The target, an AAA domain-containing protein from Actinomycetes, has the sequence MLGYDAAHALARTLVMHEYTAILECTYARREQRASLRGAVPTASSPALWVVEFMISPDEAVERFRRRREATDLDEASLRERVENFPYWDGALRIDSSSADTRGLADQVITWLQGQPASADWTGWVEAGRAW

The starting design, a 76-residue minibinder, has the sequence MTIEEIADRYRREHPDLTIRSFIDPDAEPEPPAVYVVAGLDGRAAATAIEAAERLLEAGAKLRWYVISIDDPDSIS

A model of the two together, with the target as the first chain:
Amino acid sequence: MLGYDAAHALARTLVMHEYTAILECTYARREQRASLRGAVPTASSPALWVVEFMISPDEAVERFRRRREATDLDEASLRERVENFPYWDGALRIDSSSADTRGLADQVITWLQGQPASADWTGWVEAGRAW
Amino acid sequence: MTIEEIADRYRREHPDLTIRSFIDPDAEPEPPAVYVVAGLDGRAAATAIEAAERLLEAGAKLRWYVISIDDPDSIS
Repeated sequence: MLGYDAAHALARTLVMHEYTAILECTYARREQRASLRGAVPTASSPALWVVEFMISPDEAVERFRRRREATDLDEASLRERVENFPYWDGALRIDSSSADTRGLADQVITWLQGQPASADWTGWVEAGRAW
Repeated sequence: MTIEEIADRYRREHPDLTIRSFIDPDAEPEPPAVYVVAGLDGRAAATAIEAAERLLEAGAKLRWYVISIDDPDSIS
């Protein structure tokens, strides 16, 4: 949670000053999602939009092997995370293999420009994995 | 204390985070800004950065949070 705690403290400051914060992490666990919700001022009740990157376990492992970089994550742990990710119906789900980063960003931007309804914070938090 | 000065402190204290700011210098009285706070380099982080830059260029004034779920590089 160390990286999440710092990111959420900064996000709180940004929201309190009416800036937009885009947070990118795995966010698989309920604890992580609840930490973000708890950091954001309830009186402001900021809008939430959730984007989920989808990738097959085999593709994720292939990307991991090509990197060959040292990491504290091993291949089995990566596969398990991808296989058990708690996808949520309130999120925009993007196939991360469908385009390059510009094309993926275009999908996010197009969606936001369509003025979607703000996501339910409680629904998102409760959809997270308990473990 | 400006938001960017606070963000710079977080950059120094938390090298495991990628913190990018996109600020419209012409906005008044308070400049609209989009900040990306991400894990280390990866496709989802790069997508968040590209999206933030494009949203600022389009003049969007939205409040939102973007969550990536499948970027193995964002874990550390």

The site centres on the target strand from Thr20 to Glu24. One flanking helix presents Ala6, Ala7, Leu10 and Leu14, and another presents Arg102, Asp106 and Ile109. The binder initially pairs its second strand with this target strand and lays a helix against each flank. All structures and outcomes described here are computed, and none is measured. Each variant is compared with the parent, the best design up to that point.

The first variant, Y35F with A46P, underperforms the starting design in silico. Binder Phe35 retains the tyrosine's contacts with target Leu14 and Tyr19, while Pro46 largely loses target Thr101. Proline may also strain the binder's second helix.

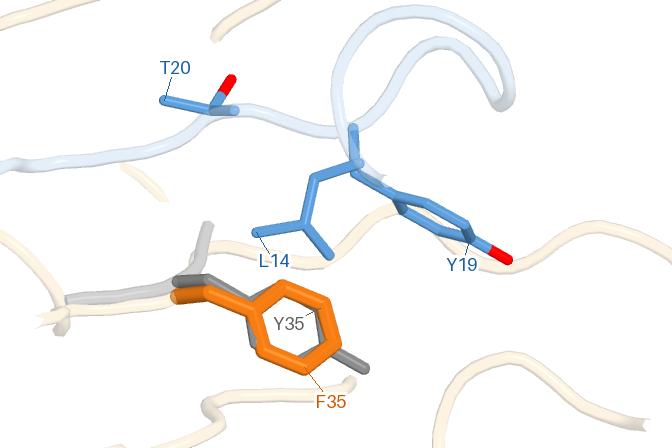
Y35F beside target Leu14, Tyr19 and Thr20, with the old side chain in gray, the new in orange and the target in blue. Here and below, any dashes link polar atoms that lie close in one sampled model; some don't hold up in repeat predictions, and the text doesn't count them.

With V34L and R54Y, predicted affinity is much lower. Binder Leu34 still meets target Thr20 and Ile22. Tyr54 stays against target Ile109 but cannot replace the arginine's salt bridge to Asp106, a plausible cost despite the relief of repulsion from Arg102.

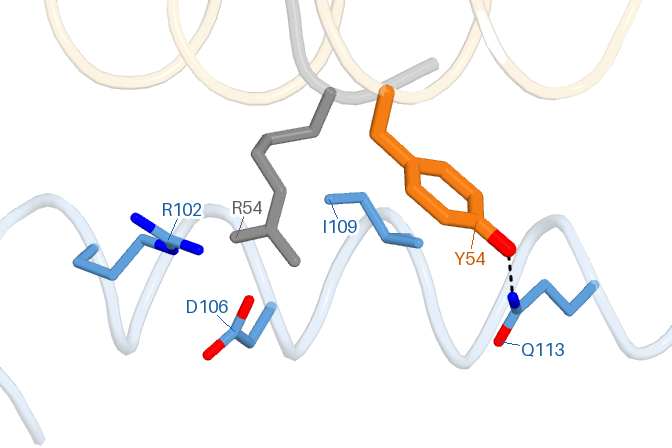
R54Y with target Arg102, Asp106 and Ile109.

A7F, R54Q and I69V together underperform by a wide margin in silico. Binder Phe7 gains target Leu10 and Leu14, and Val69 exchanges target Phe53 for Phe85. Gln54 reduces the salt bridge with target Asp106 to a hydrogen bond, again suggesting that the charge matters.

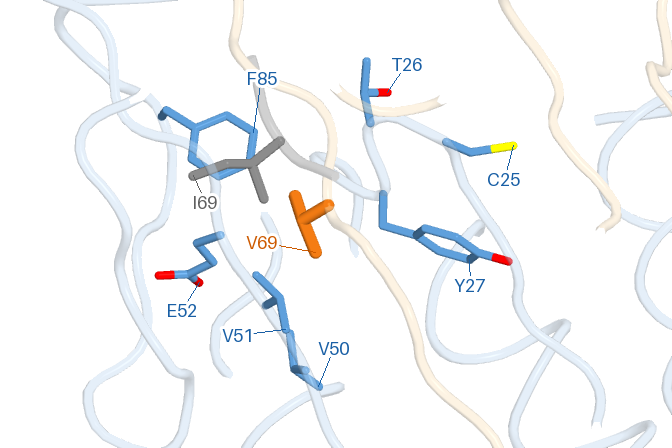
I69V with target Cys25, Thr26, Glu52 and Phe85.

Combining R43K and W64G gives much higher predicted affinity, and this variant becomes the parent. Binder Lys43 keeps the arginine's hydrogen bonds to the backbone of target Ser96 and Ala99 and adds contact with Asp100 and Leu104. Gly64 replaces a tryptophan that only grazed the target, and forms a backbone hydrogen bond with target Glu18. Removing that bulk may let the binder's third strand settle closer, although neither substitution is tested alone.

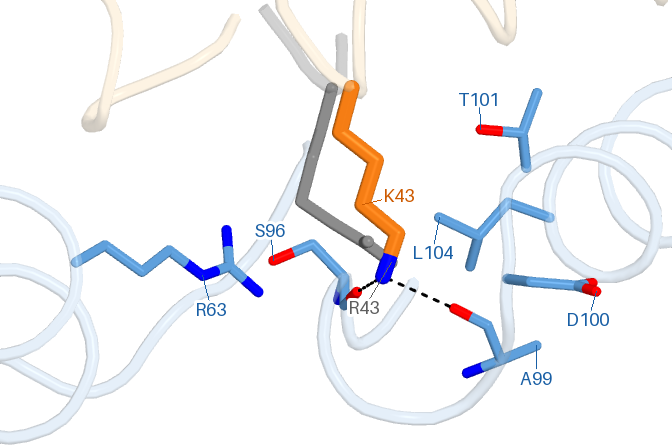
R43K with target Arg63, Ser96, Ala99, Asp100 and Leu104.

The variant carrying K43R, V66F and I69V falls far below this parent in silico. Binder Arg43 gives up target Asp100 and Leu104. Phe66 moves its backbone pairing from target Ala47 and Trp49 to Ala21 and Leu23, while Val69 moves from target Leu23 and Cys25 to Val51 and Phe53. The larger ring may force this rearrangement.

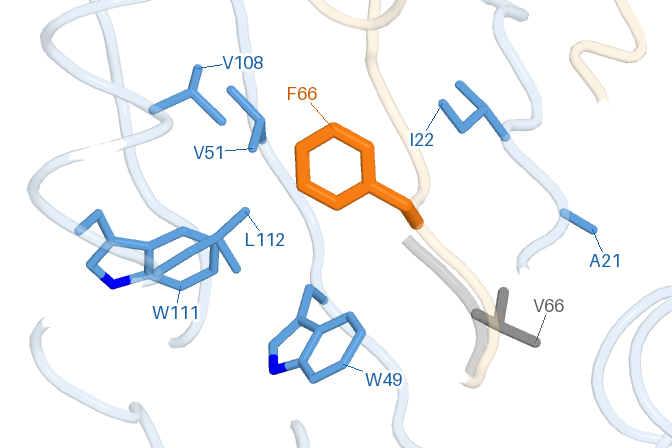
V66F with target Ala21, Ile22, Trp49 and Leu112.

Predicted affinity is also much lower for L17T with V34T. Binder residue 17 loses target Ala7, and residue 34 loses target Thr20 and Ile22. Threonine is probably too polar to maintain this hydrophobic packing.

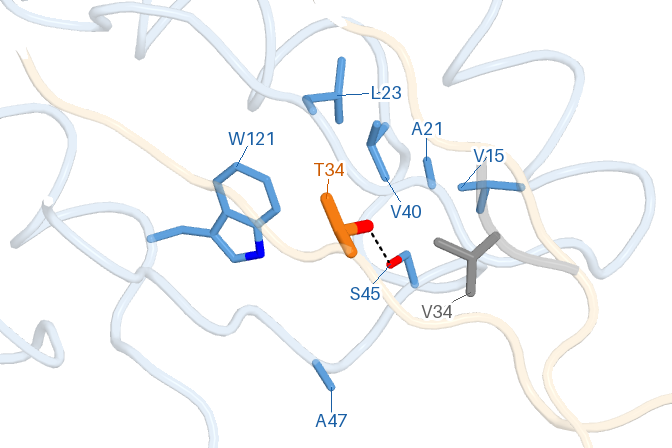
V34T near target Ala21, Leu23 and Trp121, with the old binder superposed on the new pose.

P32G, L56R and D71S jointly outperform the parent in silico and are carried forward. Binder Gly32 only brushes the target, and residue 56 has no steady contact before or after. Ser71 removes a negative charge near target Glu24 but loses backbone bonds to Cys25 and Thr26. The pose shifts, and the binder's second strand now pairs with target Ala21 to Cys25 on one side and Ala47 to Phe53 on the other. Glycine's flexibility and reduced repulsion may both favor this arrangement.

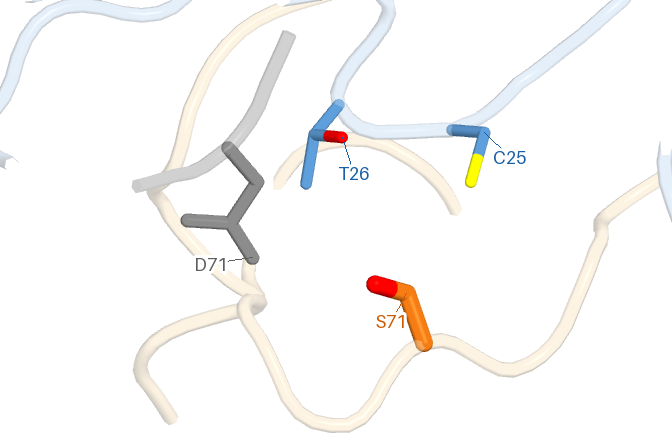
D71S beside target Cys25 and Thr26, with the old binder superposed on the new pose.

Against this new parent, E30H with A38Q has much lower predicted affinity. Binder residue 30 remains peripheral, whereas Gln38 loses the alanine's backbone bonds to target Val51 and Phe53 as the pose changes. A long side chain may fit poorly here.

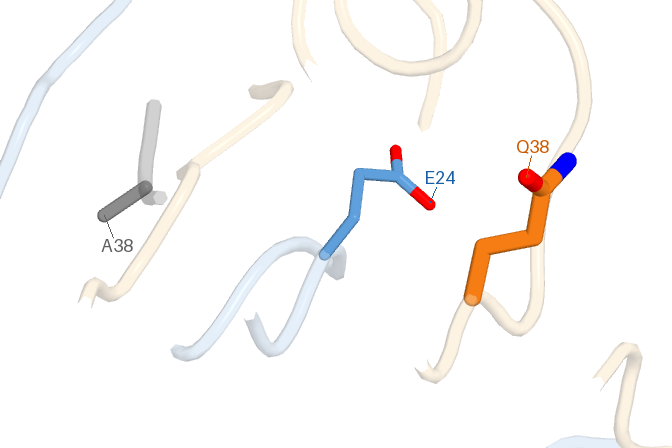
A38Q near target Glu24, with the old binder superposed on the new pose.

V34Y with V66M underperforms heavily in silico. Binder Val34 sits against target Pro46, Leu48 and Trp121, but Tyr34 reaches only Thr20, suggesting that the ring cannot occupy that pocket. In the altered pose, binder Met66 takes over the pairing with target Ala21 and Leu23.

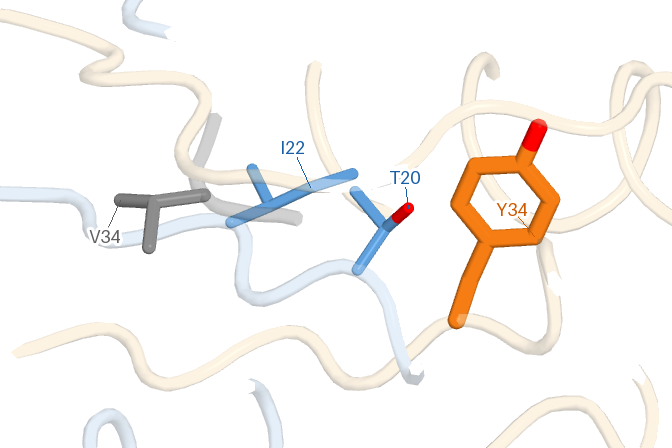
V34Y near target Thr20 and Ile22, with the old binder superposed on the new pose.

For Y35I with K43E, predicted affinity drops sharply. The binder shifts, and Ile35 loses the tyrosine's packing on target Trp49 and Leu112 and its backbone bonds to Ala21 and Leu23. Binder Glu43 turns a repulsion from target Arg63 into a salt bridge, which apparently does not compensate.

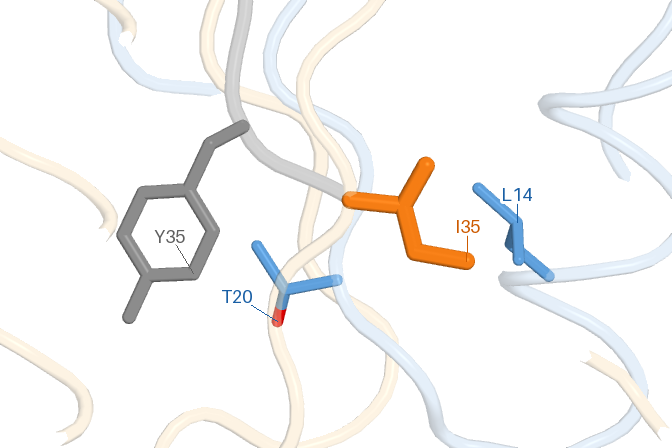
Y35I near target Leu14 and Thr20, with the old binder superposed on the new pose.

The pair E30L and L55V ranks far below the parent in silico. Binder Leu30 has no steady contact, and the shorter Val55 scarcely reaches target Ile109, on which leucine rests. Losing this support may contribute to the accompanying change of pose.

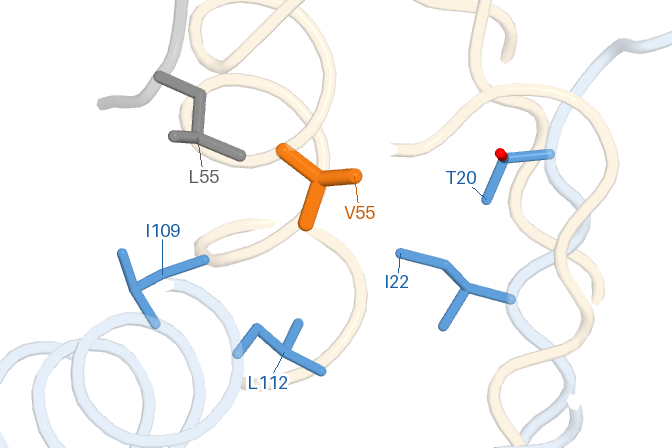
L55V near target Ile22, Ile109 and Leu112, with the old binder superposed on the new pose.

E30K with V66L leaves predicted affinity essentially unchanged, and the parent is retained. Binder Lys30 only skims target Glu18, as glutamate does, and Leu66 preserves the valine's contact with target Ile22.

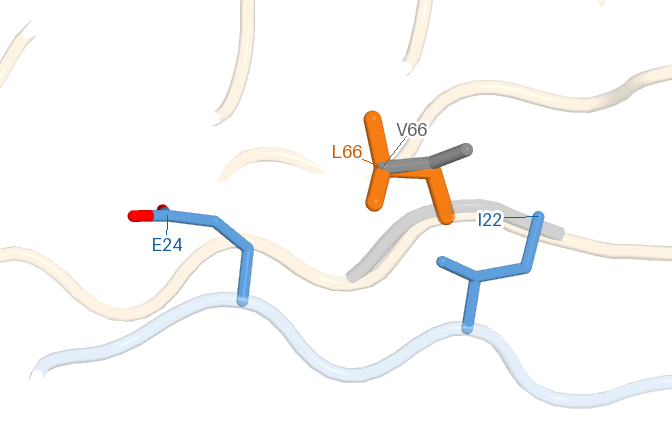
V66L with target Ile22 and Glu24.

Introducing A38F, K43N and I69E lowers predicted affinity greatly. Binder Phe38 gains target Thr26, Glu52 and Phe85 but loses its backbone bond to Phe53. Asn43 gives up target Ser96, and Glu69 loses target Tyr4 and Ala7, bringing a charge to a largely nonpolar patch. Any of these could contribute.

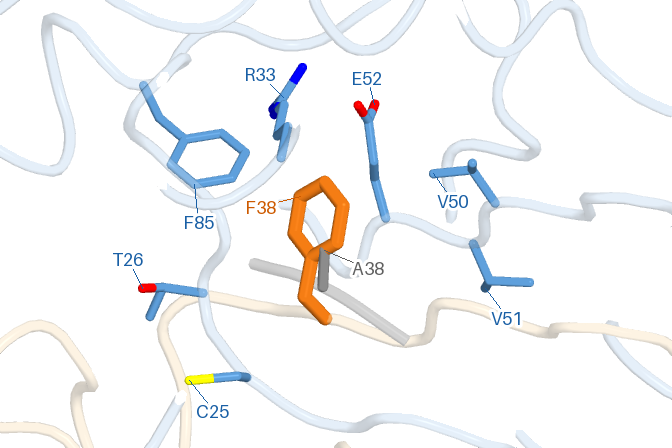
A38F with target Thr26, Val51, Glu52 and Phe85.

Y65F with I69V performs about as well as the parent in silico and is not adopted. Binder Phe65 keeps target Leu14 and Tyr19, so the hydroxyl seems dispensable. Val69 loses target Tyr4 and Ala7 but retains Gly3, Cys25 and the backbone bond to Glu24.

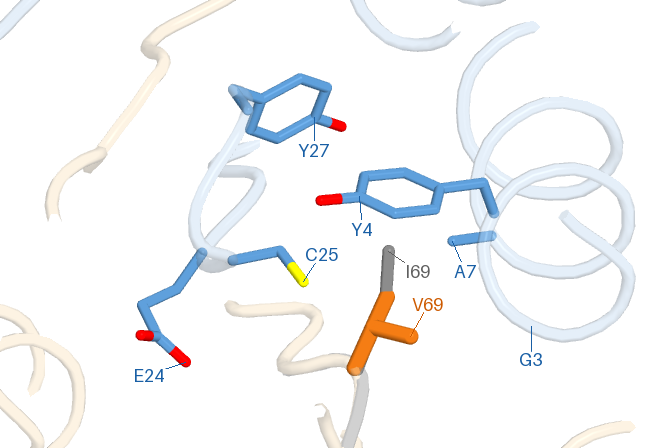
I69V with target Gly3, Tyr4, Ala7, Glu24 and Cys25.

With E30H, V36M and D41G, the design underperforms markedly in silico. Binder His30 gains target Tyr19, and Met36 adds target Leu23 to the valine's contacts with Tyr27, Val50 and Trp124. Gly41, however, forfeits a salt bridge to target Arg63 and a hydrogen bond to Ser96, which may outweigh the added packing.

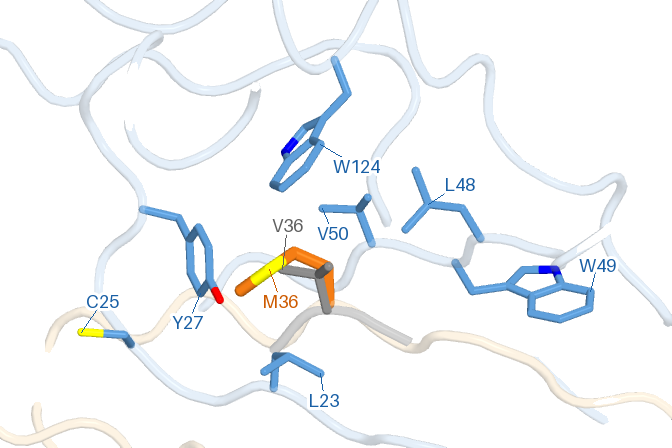
V36M with target Leu23, Tyr27, Val50 and Trp124.

G32W with Y35I has lower predicted affinity than the parent. Binder Trp32 lies against target Val15, Glu18 and Tyr19, which glycine only brushes. Ile35 keeps its strand pairing here but loses target Thr20. These modest contact changes do not clearly explain the decline.

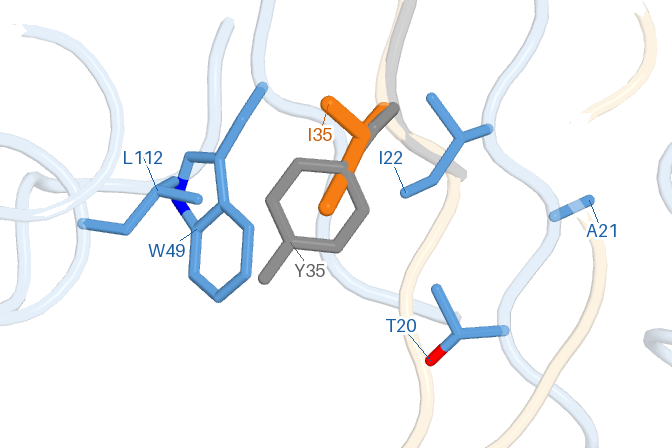
Y35I with target Thr20, Ile22, Trp49 and Leu112.

The best design overall carries P32G, R43K, L56R, W64G and D71S. It far outperforms the starting design in silico, and its interface is predicted with confidence. Its sequence is MTIEEIADRYRREHPDLTIRSFIDPDAEPEPGAVYVVAGLDGKAAATAIEAAERLREAGAKLRGYVISIDSPDSIS

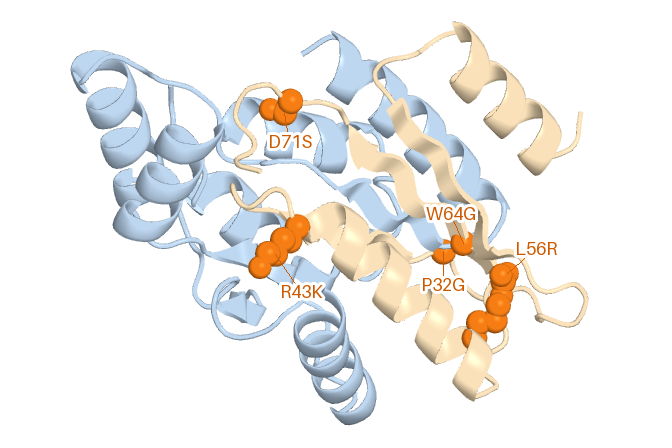
The final complex, with the target in pale blue, the binder in pale orange and side chains that differ from the start as orange spheres.

For this target, the predictions favor a binder strand, residues 33 to 38, that pairs with target strands on both sides. Its preferred side chains are valine at 34 and 36, tyrosine at 35 against target Trp49 and Leu112, and alanine at 38. The binder's third strand adds backbone pairing and nonpolar packing, tolerating tyrosine or phenylalanine at 65, valine or leucine at 66, and isoleucine or valine at 69 in the final pose.

Around this core, the predictions favor binder Asp41 facing target Arg63, Lys43 reaching the backbone of target Ser96, Arg54 pairing with target Asp106, and Leu55 resting on target Ile109. Glycine at binder positions 32 and 64 and serine at 71 accompany the improvements. Because the substitutions come in groups, individual preferences remain inferences. The patterns to avoid are bulky side chains at binder positions 34 and 38, polar replacements for hydrophobic contacts, and loss of the salt bridges at 41 and 54. New side-chain contacts do not appear to make up for disrupted strand pairing.